The target is the large ribosomal subunit protein uL14 from *Thermoplasma volcanium*.

Target sequence: MKGIAGREIRGLPLGANIVCADNTGARSISLIDVKAYHGKARRIPAAGVGDMFIASVKKGTPEMRSKVVYAVVIRQKRPYRRPDGTMVEFEDNAAVLVTPDGEVRGSEIKGPVAREAAERWPRIAAIASIIV

Starting binder, 70 residues: DFFERAERIFKAFFDAIDEDEELSEEEIREIAKELVAIIAEFHGDLSEEEKEEEVEILVRMFEEEVEENQ

Predicted starting complex, target first:
Amino acid sequence: MKGIAGREIRGLPLGANIVCADNTGARSISLIDVKAYHGKARRIPAAGVGDMFIASVKKGTPEMRSKVVYAVVIRQKRPYRRPDGTMVEFEDNAAVLVTPDGEVRGSEIKGPVAREAAERWPRIAAIASIIV
Amino acid sequence: DFFERAERIFKAFFDAIDEDEELSEEEIREIAKELVAIIAEFHGDLSEEEKEEEVEILVRMFEEEVEENQ
């Protein structure tokens, strides 16, 4: 089966439920916006691995719940193809919280971080335990 | 401020469901419309068709949250 290759495949659409993999107190977040892709008419906001997006915290500590935050996708379930032809697919959709400048809000990340996210975001790479 | 306005919407929503208030489909749609209006102001380039599509998606997001918290 021939799939669509490259960076055009975004796995996390508006409203997606996303695991928060860091230790900030947020457990689950929902995607509400992706500012970087707003120049295209008729496109519903969506993010893929390594993209920054805006989300609301739906589950977590009382201090975190309902907050609106920036996050970066570190894993996505929707398969994508790397330039070397390798197909990549994660078991969940996961993200970590960041500041607008790309600084991490947490100090550790649970589970693997996609190479694409680690390459774009040095601060995320610095606290990743496994980069795949 | 976008973040402050959006957070007020989500806080009011979560406060309502935490208190077991019955949110009608119409009330959820009004919440979603307010959120889309704030998003549209933040970006400044959403068409009316795009706004309508986002409202429907966010209505489903809010409805799913109501189910999970009941």

The structures and binding effects described here all come from computation; none has been measured.

The first step is a single substitution in helix 1 of the binder, lysine 11 to arginine. Lys11 makes only light contact with the target's Ser66.

After this substitution, the binder is predicted to bind more loosely, and the starting design stays the running best. The model gives Arg11 no clear placement. Both side chains are positively charged, and the contacts do not explain the drop.

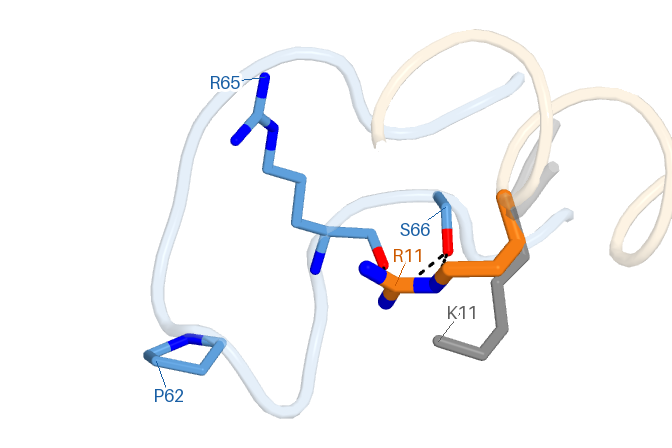
Lysine 11 to arginine on the binder, near target residues Pro62, Arg65 and Ser66, with the old side chain gray, the new one orange and the target's residues blue. Only one of the repeated predictions is pictured each time, with dashes for its possible hydrogen bonds; the text goes by what most predictions agree on, which may be fewer bonds.

The next step is phenylalanine 14 to leucine, also in helix 1. Phe14 lies against the target's Lys58, Arg65 and Ser66.

For Leu14, predicted binding to the target is lower, so Phe14 stays. The new side chain has no reliable position in the model. Leucine is smaller and lacks the aromatic ring, so it probably covers these target residues less well.

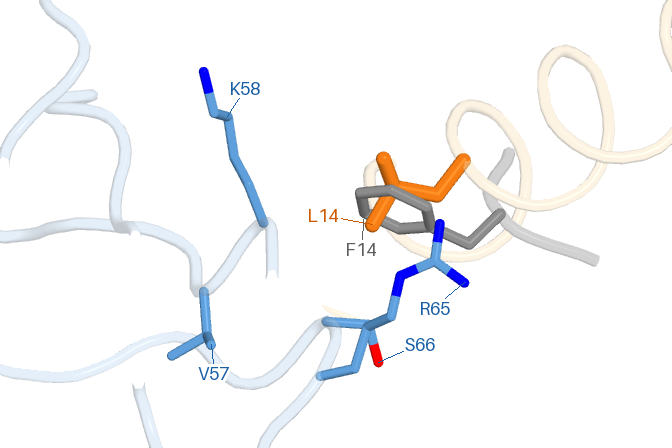
Phenylalanine 14 to leucine on the binder, with target residues Val57, Lys58, Arg65 and Ser66.

The third step changes glutamate 19 to aspartate, further along helix 1. Glu19 has no steady contact with the target.

This substitution appears to improve predicted binding to the target, and Asp19 is carried forward. Asp19 does not touch the target either. Elsewhere, the binder's Glu65 adds a salt bridge with the target's Lys59 to the one it has with Lys58, but nothing shows that Asp19 causes this. The gain remains unexplained.

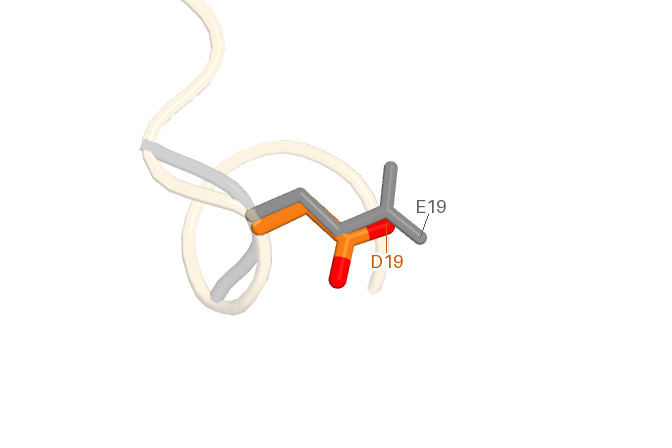
Glutamate 19 to aspartate on the binder, with no target residue close enough to be drawn.

Two substitutions now come together: alanine 6 to phenylalanine in helix 1 and glutamate 54 to asparagine in helix 3. Ala6 lightly touches the target's Val68, while Glu54 rests against its Leu14 and Pro45.

Alanine 6 to phenylalanine with glutamate 54 to asparagine: a much worse binder, by prediction. The running best is unchanged. Neither new side chain is placed with confidence. The much bulkier Phe6 may crowd the interface, but the pair cannot show which substitution does the harm.

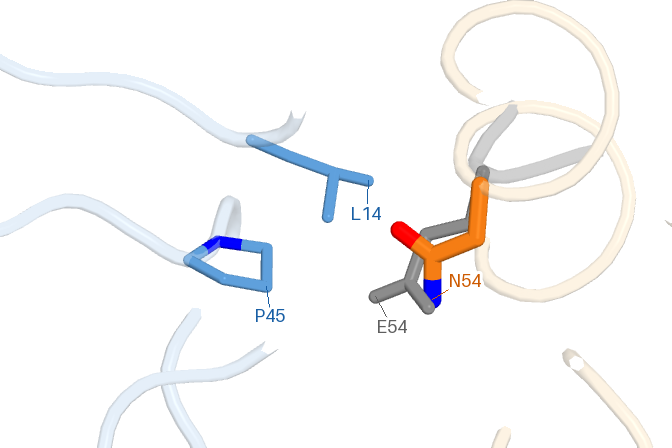
Glutamate 54 to asparagine on the binder, laid onto the earlier design's pose, with target residues Leu14 and Pro45.

The next pair sits near the end of helix 3: glutamate 65 to valine and glutamate 68 to lysine. Glu65 forms salt bridges with the target's Lys58 and Lys59, and Glu68 lightly touches the same two lysines.

After these substitutions, the binder is expected to bind far more loosely, and both glutamates stay. The model does not settle on a position for either replacement. Together they remove two negative charges and bring a positive one towards two lysines, so repulsion is a likely cause, though the shares cannot be separated.

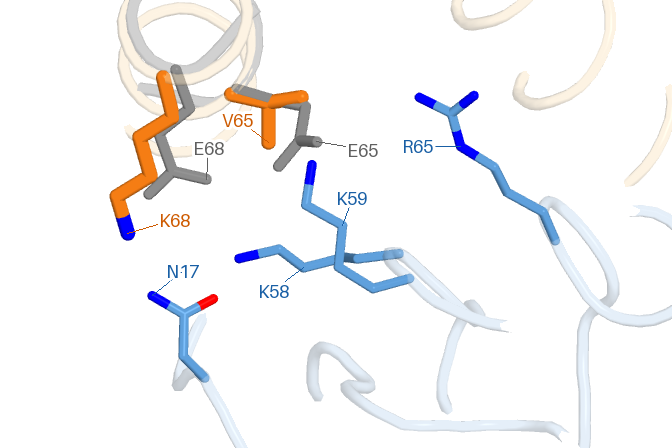
Glutamate 65 to valine and glutamate 68 to lysine on the binder, laid onto the earlier design's pose, with target residues Asn17, Lys58, Lys59 and Arg65.

Another pair follows: phenylalanine 10 to tyrosine in helix 1 and aspartate 45 to phenylalanine in a loop. Phe10 nestles against the target's Ile32, Ser56, Ser66 and Val68. Asp45 has no steady target contact.

For this pair, predicted binding is much lower, and the running best stands. Neither new residue has a dependable position. Tyrosine's added polar hydroxyl may suit the surroundings of Ile32 and Val68 poorly, but Phe45 could equally be responsible.

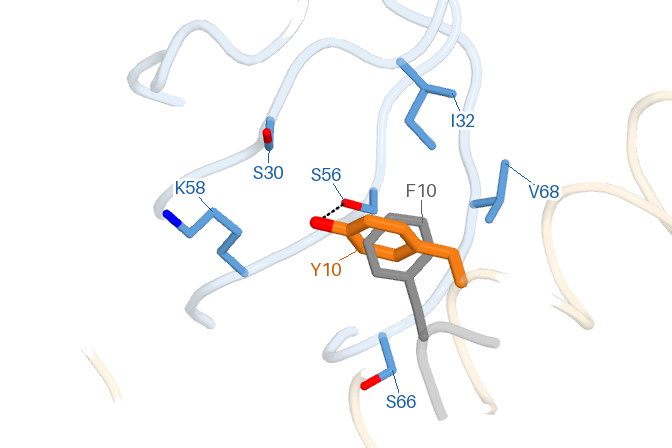
Phenylalanine 10 to tyrosine on the binder, with target residues Ser30, Ile32, Ser56, Lys58, Ser66 and Val68.

Position 54 returns, this time alone, with glutamate 54 to arginine. Glu54 still lies against the target's Leu14 and Pro45.

This substitution appears to improve binding greatly, according to the prediction, and Arg54 joins the running best. It keeps the contacts with Leu14 and Pro45 and adds a salt bridge with the target's Asp33. The likely reason is charge: arginine is opposite to Asp33, whereas glutamate is not.

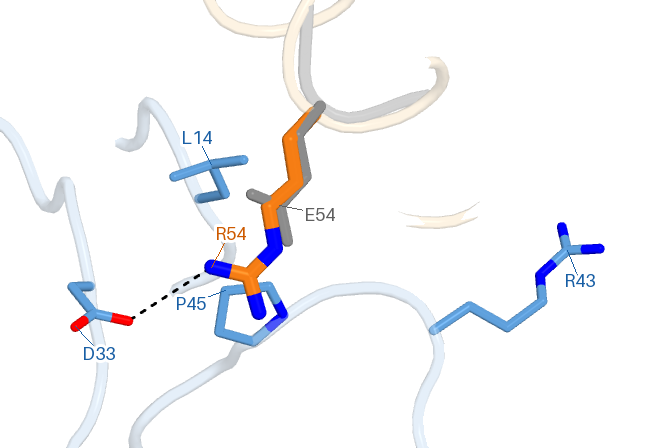
Glutamate 54 to arginine on the binder, with target residues Leu14, Asp33, Arg43 and Pro45.

Lysine 11 to arginine is tried again, now on a running best that contains Asp19 and Arg54. Lys11 still only grazes the target's Ser66.

Lysine 11 to arginine: no real change in predicted binding. Lys11 is kept. Arg11 now comes close to the target's Lys67, which has the same charge, so it probably gains nothing from its new neighbour.

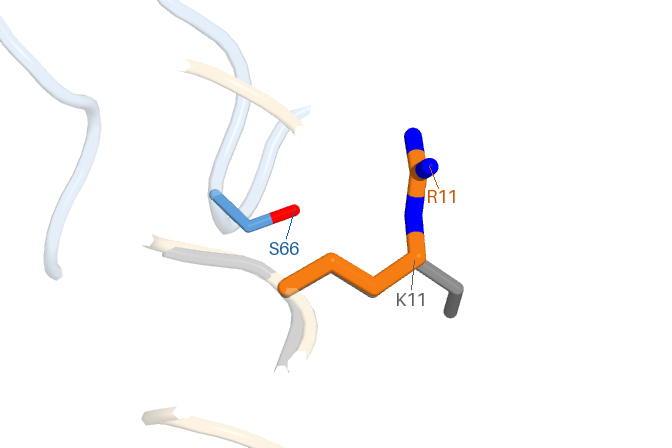
Lysine 11 to arginine on the binder, with target residue Ser66.

The next step is glutamate 65 to glycine in helix 3. This takes away the side chain that forms salt bridges with the target's Lys58 and Lys59.

After the substitution, the binder is predicted to bind about as before, and Glu65 stays. Gly65 has no steady target contact, while the binder's Met61 now rests against the target's Ser30. The two salt bridges may therefore add little net binding.

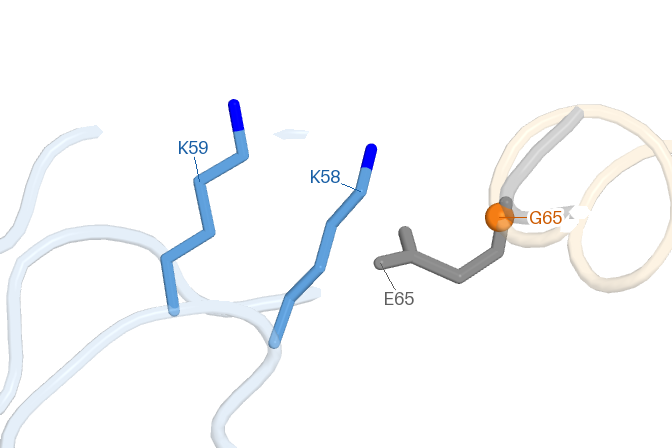
Glutamate 65 to glycine on the binder, with target residues Lys58 and Lys59.

Now glutamate 7 becomes threonine in helix 1, together with isoleucine 39 to tryptophan in helix 2. Glu7 lies along the target's Lys67 and Val68 and hydrogen-bonds to the backbone of Val68. Ile39 lightly touches the target's Ile32 and Asp33.

For the two together, binding is predicted to be far lower, and neither is kept. Both new side chains lack a clear placement. Threonine loses the negative charge beside Lys67, but tryptophan's bulk may also matter.

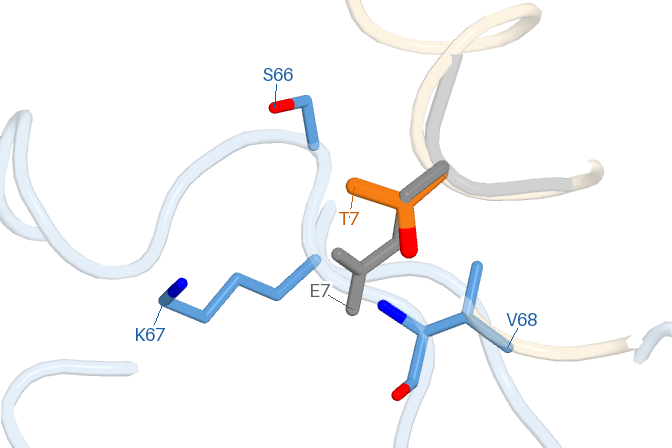
Glutamate 7 to threonine on the binder, laid onto the earlier design's pose, with target residues Ser66, Lys67 and Val68.

The following step tests position 7 alone, with glutamate 7 to lysine. The same contacts with the target's Lys67 and Val68 are at stake.

This substitution appears to impair predicted binding severely, so Glu7 remains. Lys7 finds no settled position in the model. It puts a positive charge where a negative one faced Lys67, and repulsion is the likely reason.

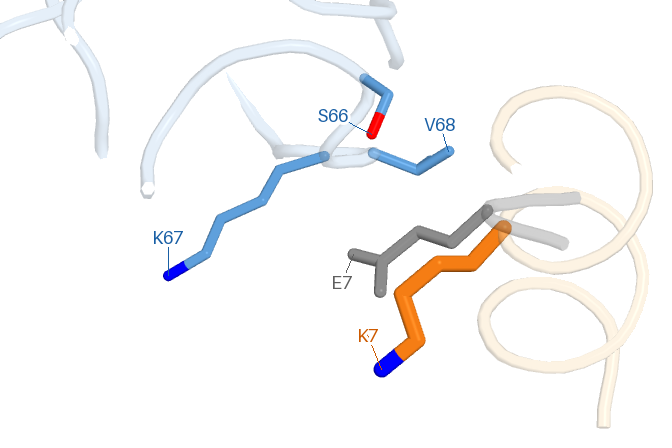
Glutamate 7 to lysine on the binder, with target residues Ser66, Lys67 and Val68.

Position 54 is changed once more, arginine 54 to isoleucine. Arg54 touches the target's Leu14 and Pro45 and forms the salt bridge with its Asp33.

Arginine 54 to isoleucine: a far worse binder, by prediction. Arg54 stays. Ile54 keeps both Leu14 and Pro45 but not the salt bridge. The binder's Ile39 now meets Asp33, and its His43 and Leu46 meet the target's Tyr37, while its Phe42 loses Ile54. Losing the charge pair probably outweighs the new contacts.

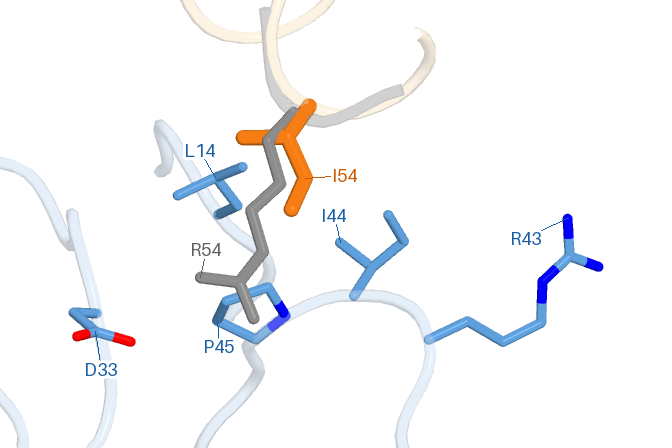
Arginine 54 to isoleucine on the binder, with target residues Leu14, Asp33, Arg43, Ile44 and Pro45.

In helix 2, histidine 43 is changed to serine. His43 hydrogen-bonds to the target's Asp33 and lies against both Asp33 and Lys35.

After this substitution, the binder is modelled as binding more loosely, and His43 is retained. Ser43 keeps the hydrogen bond but not the broader contact, and the binder's Arg54 exchanges its salt bridge with Asp33 for a hydrogen bond to the backbone of the target's Arg43. Serine's small size is a plausible cause.

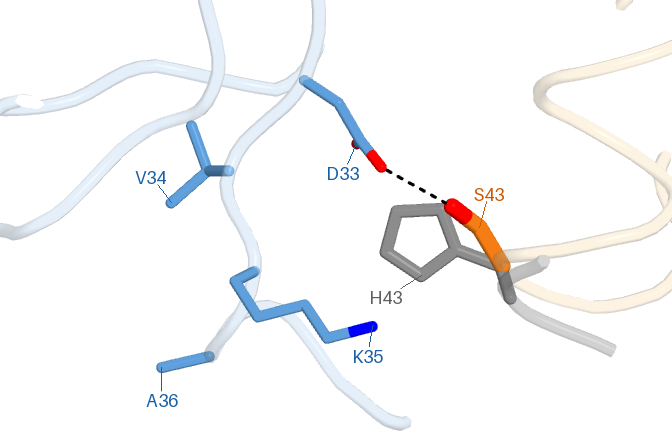
Histidine 43 to serine on the binder, with target residues Asp33, Val34, Lys35 and Ala36.

Position 43 is tried again, now as histidine 43 to arginine, together with leucine 58 to phenylalanine in helix 3. Leu58 sits against the target's Leu14.

For this pair, predicted binding to the target is higher, and both substitutions enter the running best. Arg43 touches Asp33, forms a salt bridge with it, and hydrogen-bonds to the backbone of the target's Val34 and Tyr37. Phe58 keeps Leu14 and reaches Ile32. Added charge pairing and a larger hydrophobic surface could both help, but the step does not divide the credit.

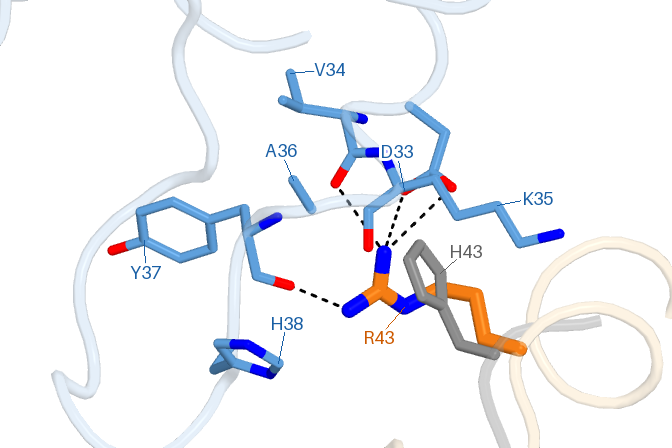
Histidine 43 to arginine on the binder, with target residues Asp33, Val34, Lys35, Ala36, Tyr37 and His38.

Next comes phenylalanine 42 to methionine in helix 2. Phe42 lies against the target's Lys35 and Ile54.

This substitution appears to have almost no effect on predicted binding, and Phe42 stays. Met42 keeps Ile54 but gives up Lys35, while the binder's Glu50 gains contact with the target's Ala41. Methionine is also large and hydrophobic, which may be enough here.

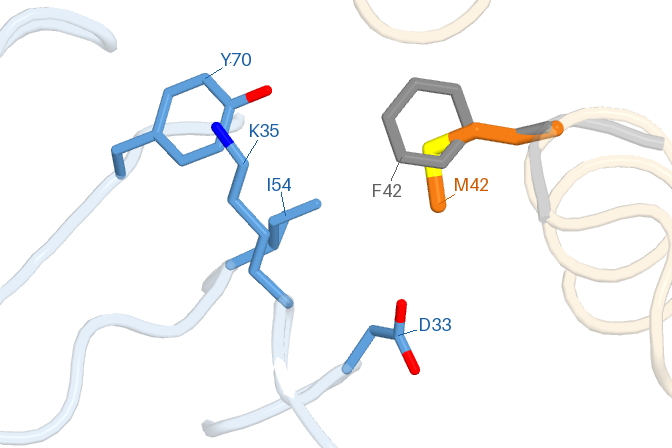
Phenylalanine 42 to methionine on the binder, with target residues Asp33, Lys35, Ile54 and Tyr70.

Lysine 11 to arginine appears a third time, paired with glutamate 53 to arginine in helix 3. Lys11 lightly touches the target's Ser66, and Glu53 has no steady target contact.

Lysine 11 to arginine with glutamate 53 to arginine: about the same binder, by prediction. The running best does not change. Arg11 still only brushes Ser66. Arg53 hydrogen-bonds to the backbone of the target's Ala41 and lies against its Arg42, where like charges may cancel the benefit.

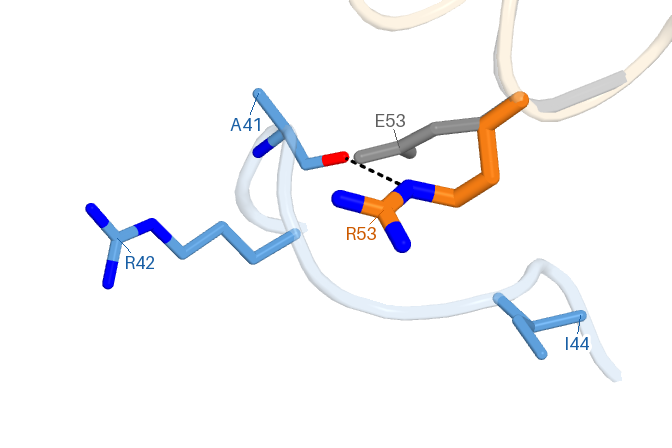
Glutamate 53 to arginine on the binder, with target residues Ala41, Arg42 and Ile44.

The next pair is isoleucine 28 to valine in helix 2 and glutamate 65 to tryptophan in helix 3. Ile28 has no steady target contact, and Glu65 holds its salt bridges with the target's Lys58 and Lys59.

After these substitutions, the binder is expected to bind much as before, and neither is adopted. Val28 still makes no steady contact. Trp65 lies against the target's Ser30 and Lys58, and this contact may make up for the lost charge pairs.

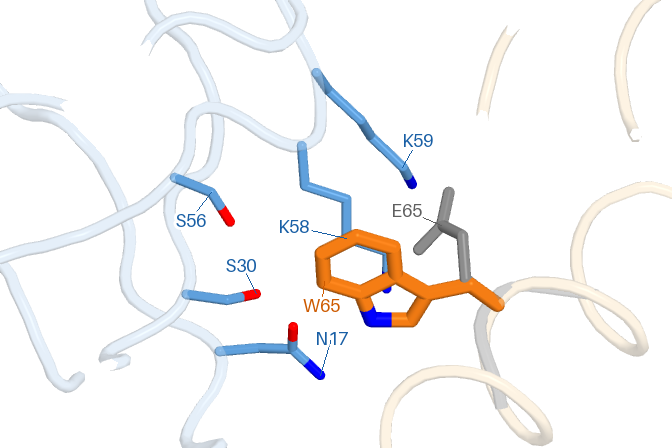
Glutamate 65 to tryptophan on the binder, with target residues Asn17, Ser30, Ser56, Lys58 and Lys59.

Two conservative substitutions follow: glutamate 41 to aspartate in helix 2 and valine 66 to isoleucine in helix 3. Neither original residue has a steady target contact.

For this pair, predicted binding is roughly steady, and the running best stands. The new residues do not touch the target steadily either, and each keeps the character of the old one, so a small effect is unsurprising.

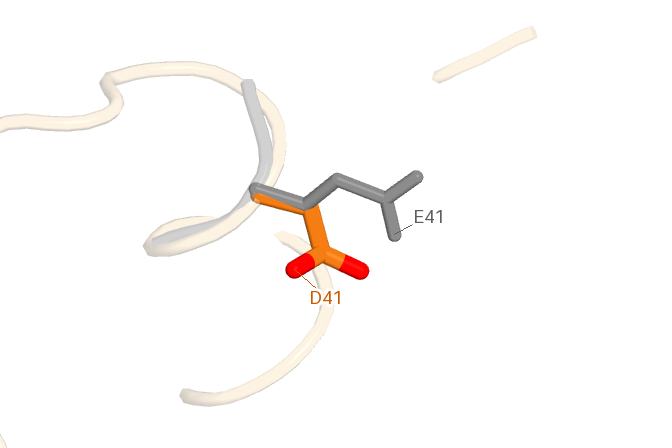
Glutamate 41 to aspartate on the binder, with no target residue close enough to be drawn.

The last step combines glutamate 7 to tyrosine with arginine 54 to serine. Glu7 still pairs with the target's Lys67 and Val68, and Arg54 touches Leu14 and forms its salt bridge with Asp33.

Together these substitutions appear to impair binding badly, according to the prediction, and both are dropped. Neither new side chain is placed with confidence. Each removes a charge that complements one on the target, a likely cause, though their shares cannot be told apart.

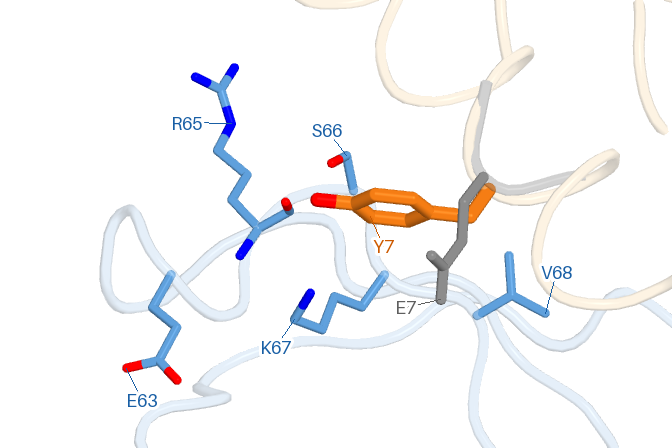
Glutamate 7 to tyrosine on the binder, laid onto the earlier design's pose, with target residues Glu63, Arg65, Ser66, Lys67 and Val68.

The overall best is therefore the design from the histidine 43 and leucine 58 step. It differs from the start by Asp19, Arg43, Arg54 and Phe58, and is predicted to bind far better.

Final binder sequence: DFFERAERIFKAFFDAIDDDEELSEEEIREIAKELVAIIAEFRGDLSEEEKEERVEIFVRMFEEEVEENQ

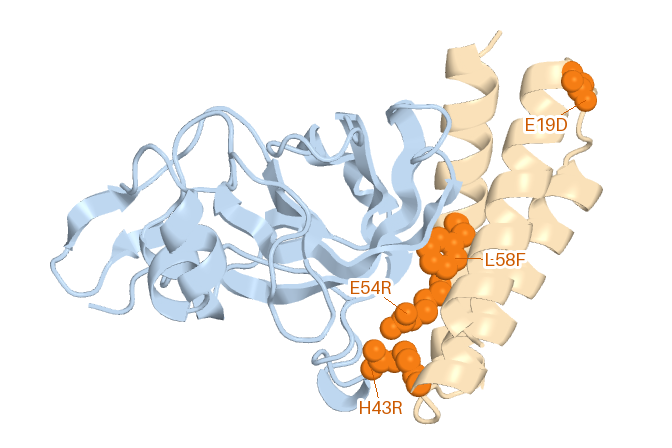
The whole final complex, with the target pale blue, the binder pale orange and the side chains that differ from the start shown as orange spheres.

The predictions favor a binder that matches this target's charges around a hydrophobic core. The clearest case is position 54, which wants arginine: it can touch Leu14 and pair with Asp33. Glutamate is predicted to be much weaker there, and isoleucine, which keeps the hydrophobic contacts, is too. Position 7 wants glutamate, facing Lys67 and the backbone of Val68. Lysine fails there on its own, and threonine and tyrosine fail in combinations.

Position 14 favors phenylalanine over leucine. Phe10 also looks worth keeping, although tyrosine was tried only alongside another change. At position 43, serine is too little; arginine looks promising beside Asp33, as does phenylalanine at 58 against Leu14 and Ile32, but those two arrived together. Phe2 and Phe3, against Ile54 and the strand from Val68 to Tyr70, were never varied.

Other positions are more forgiving. Position 42 accepts methionine, and position 65 tolerates glycine, or tryptophan in a pair, despite its salt bridges. Arginine at position 11 never helps. Asp19 helps for reasons the contacts do not reveal. What to avoid above all is placing positive charge against the target's lysines, or giving up the charge that meets Asp33.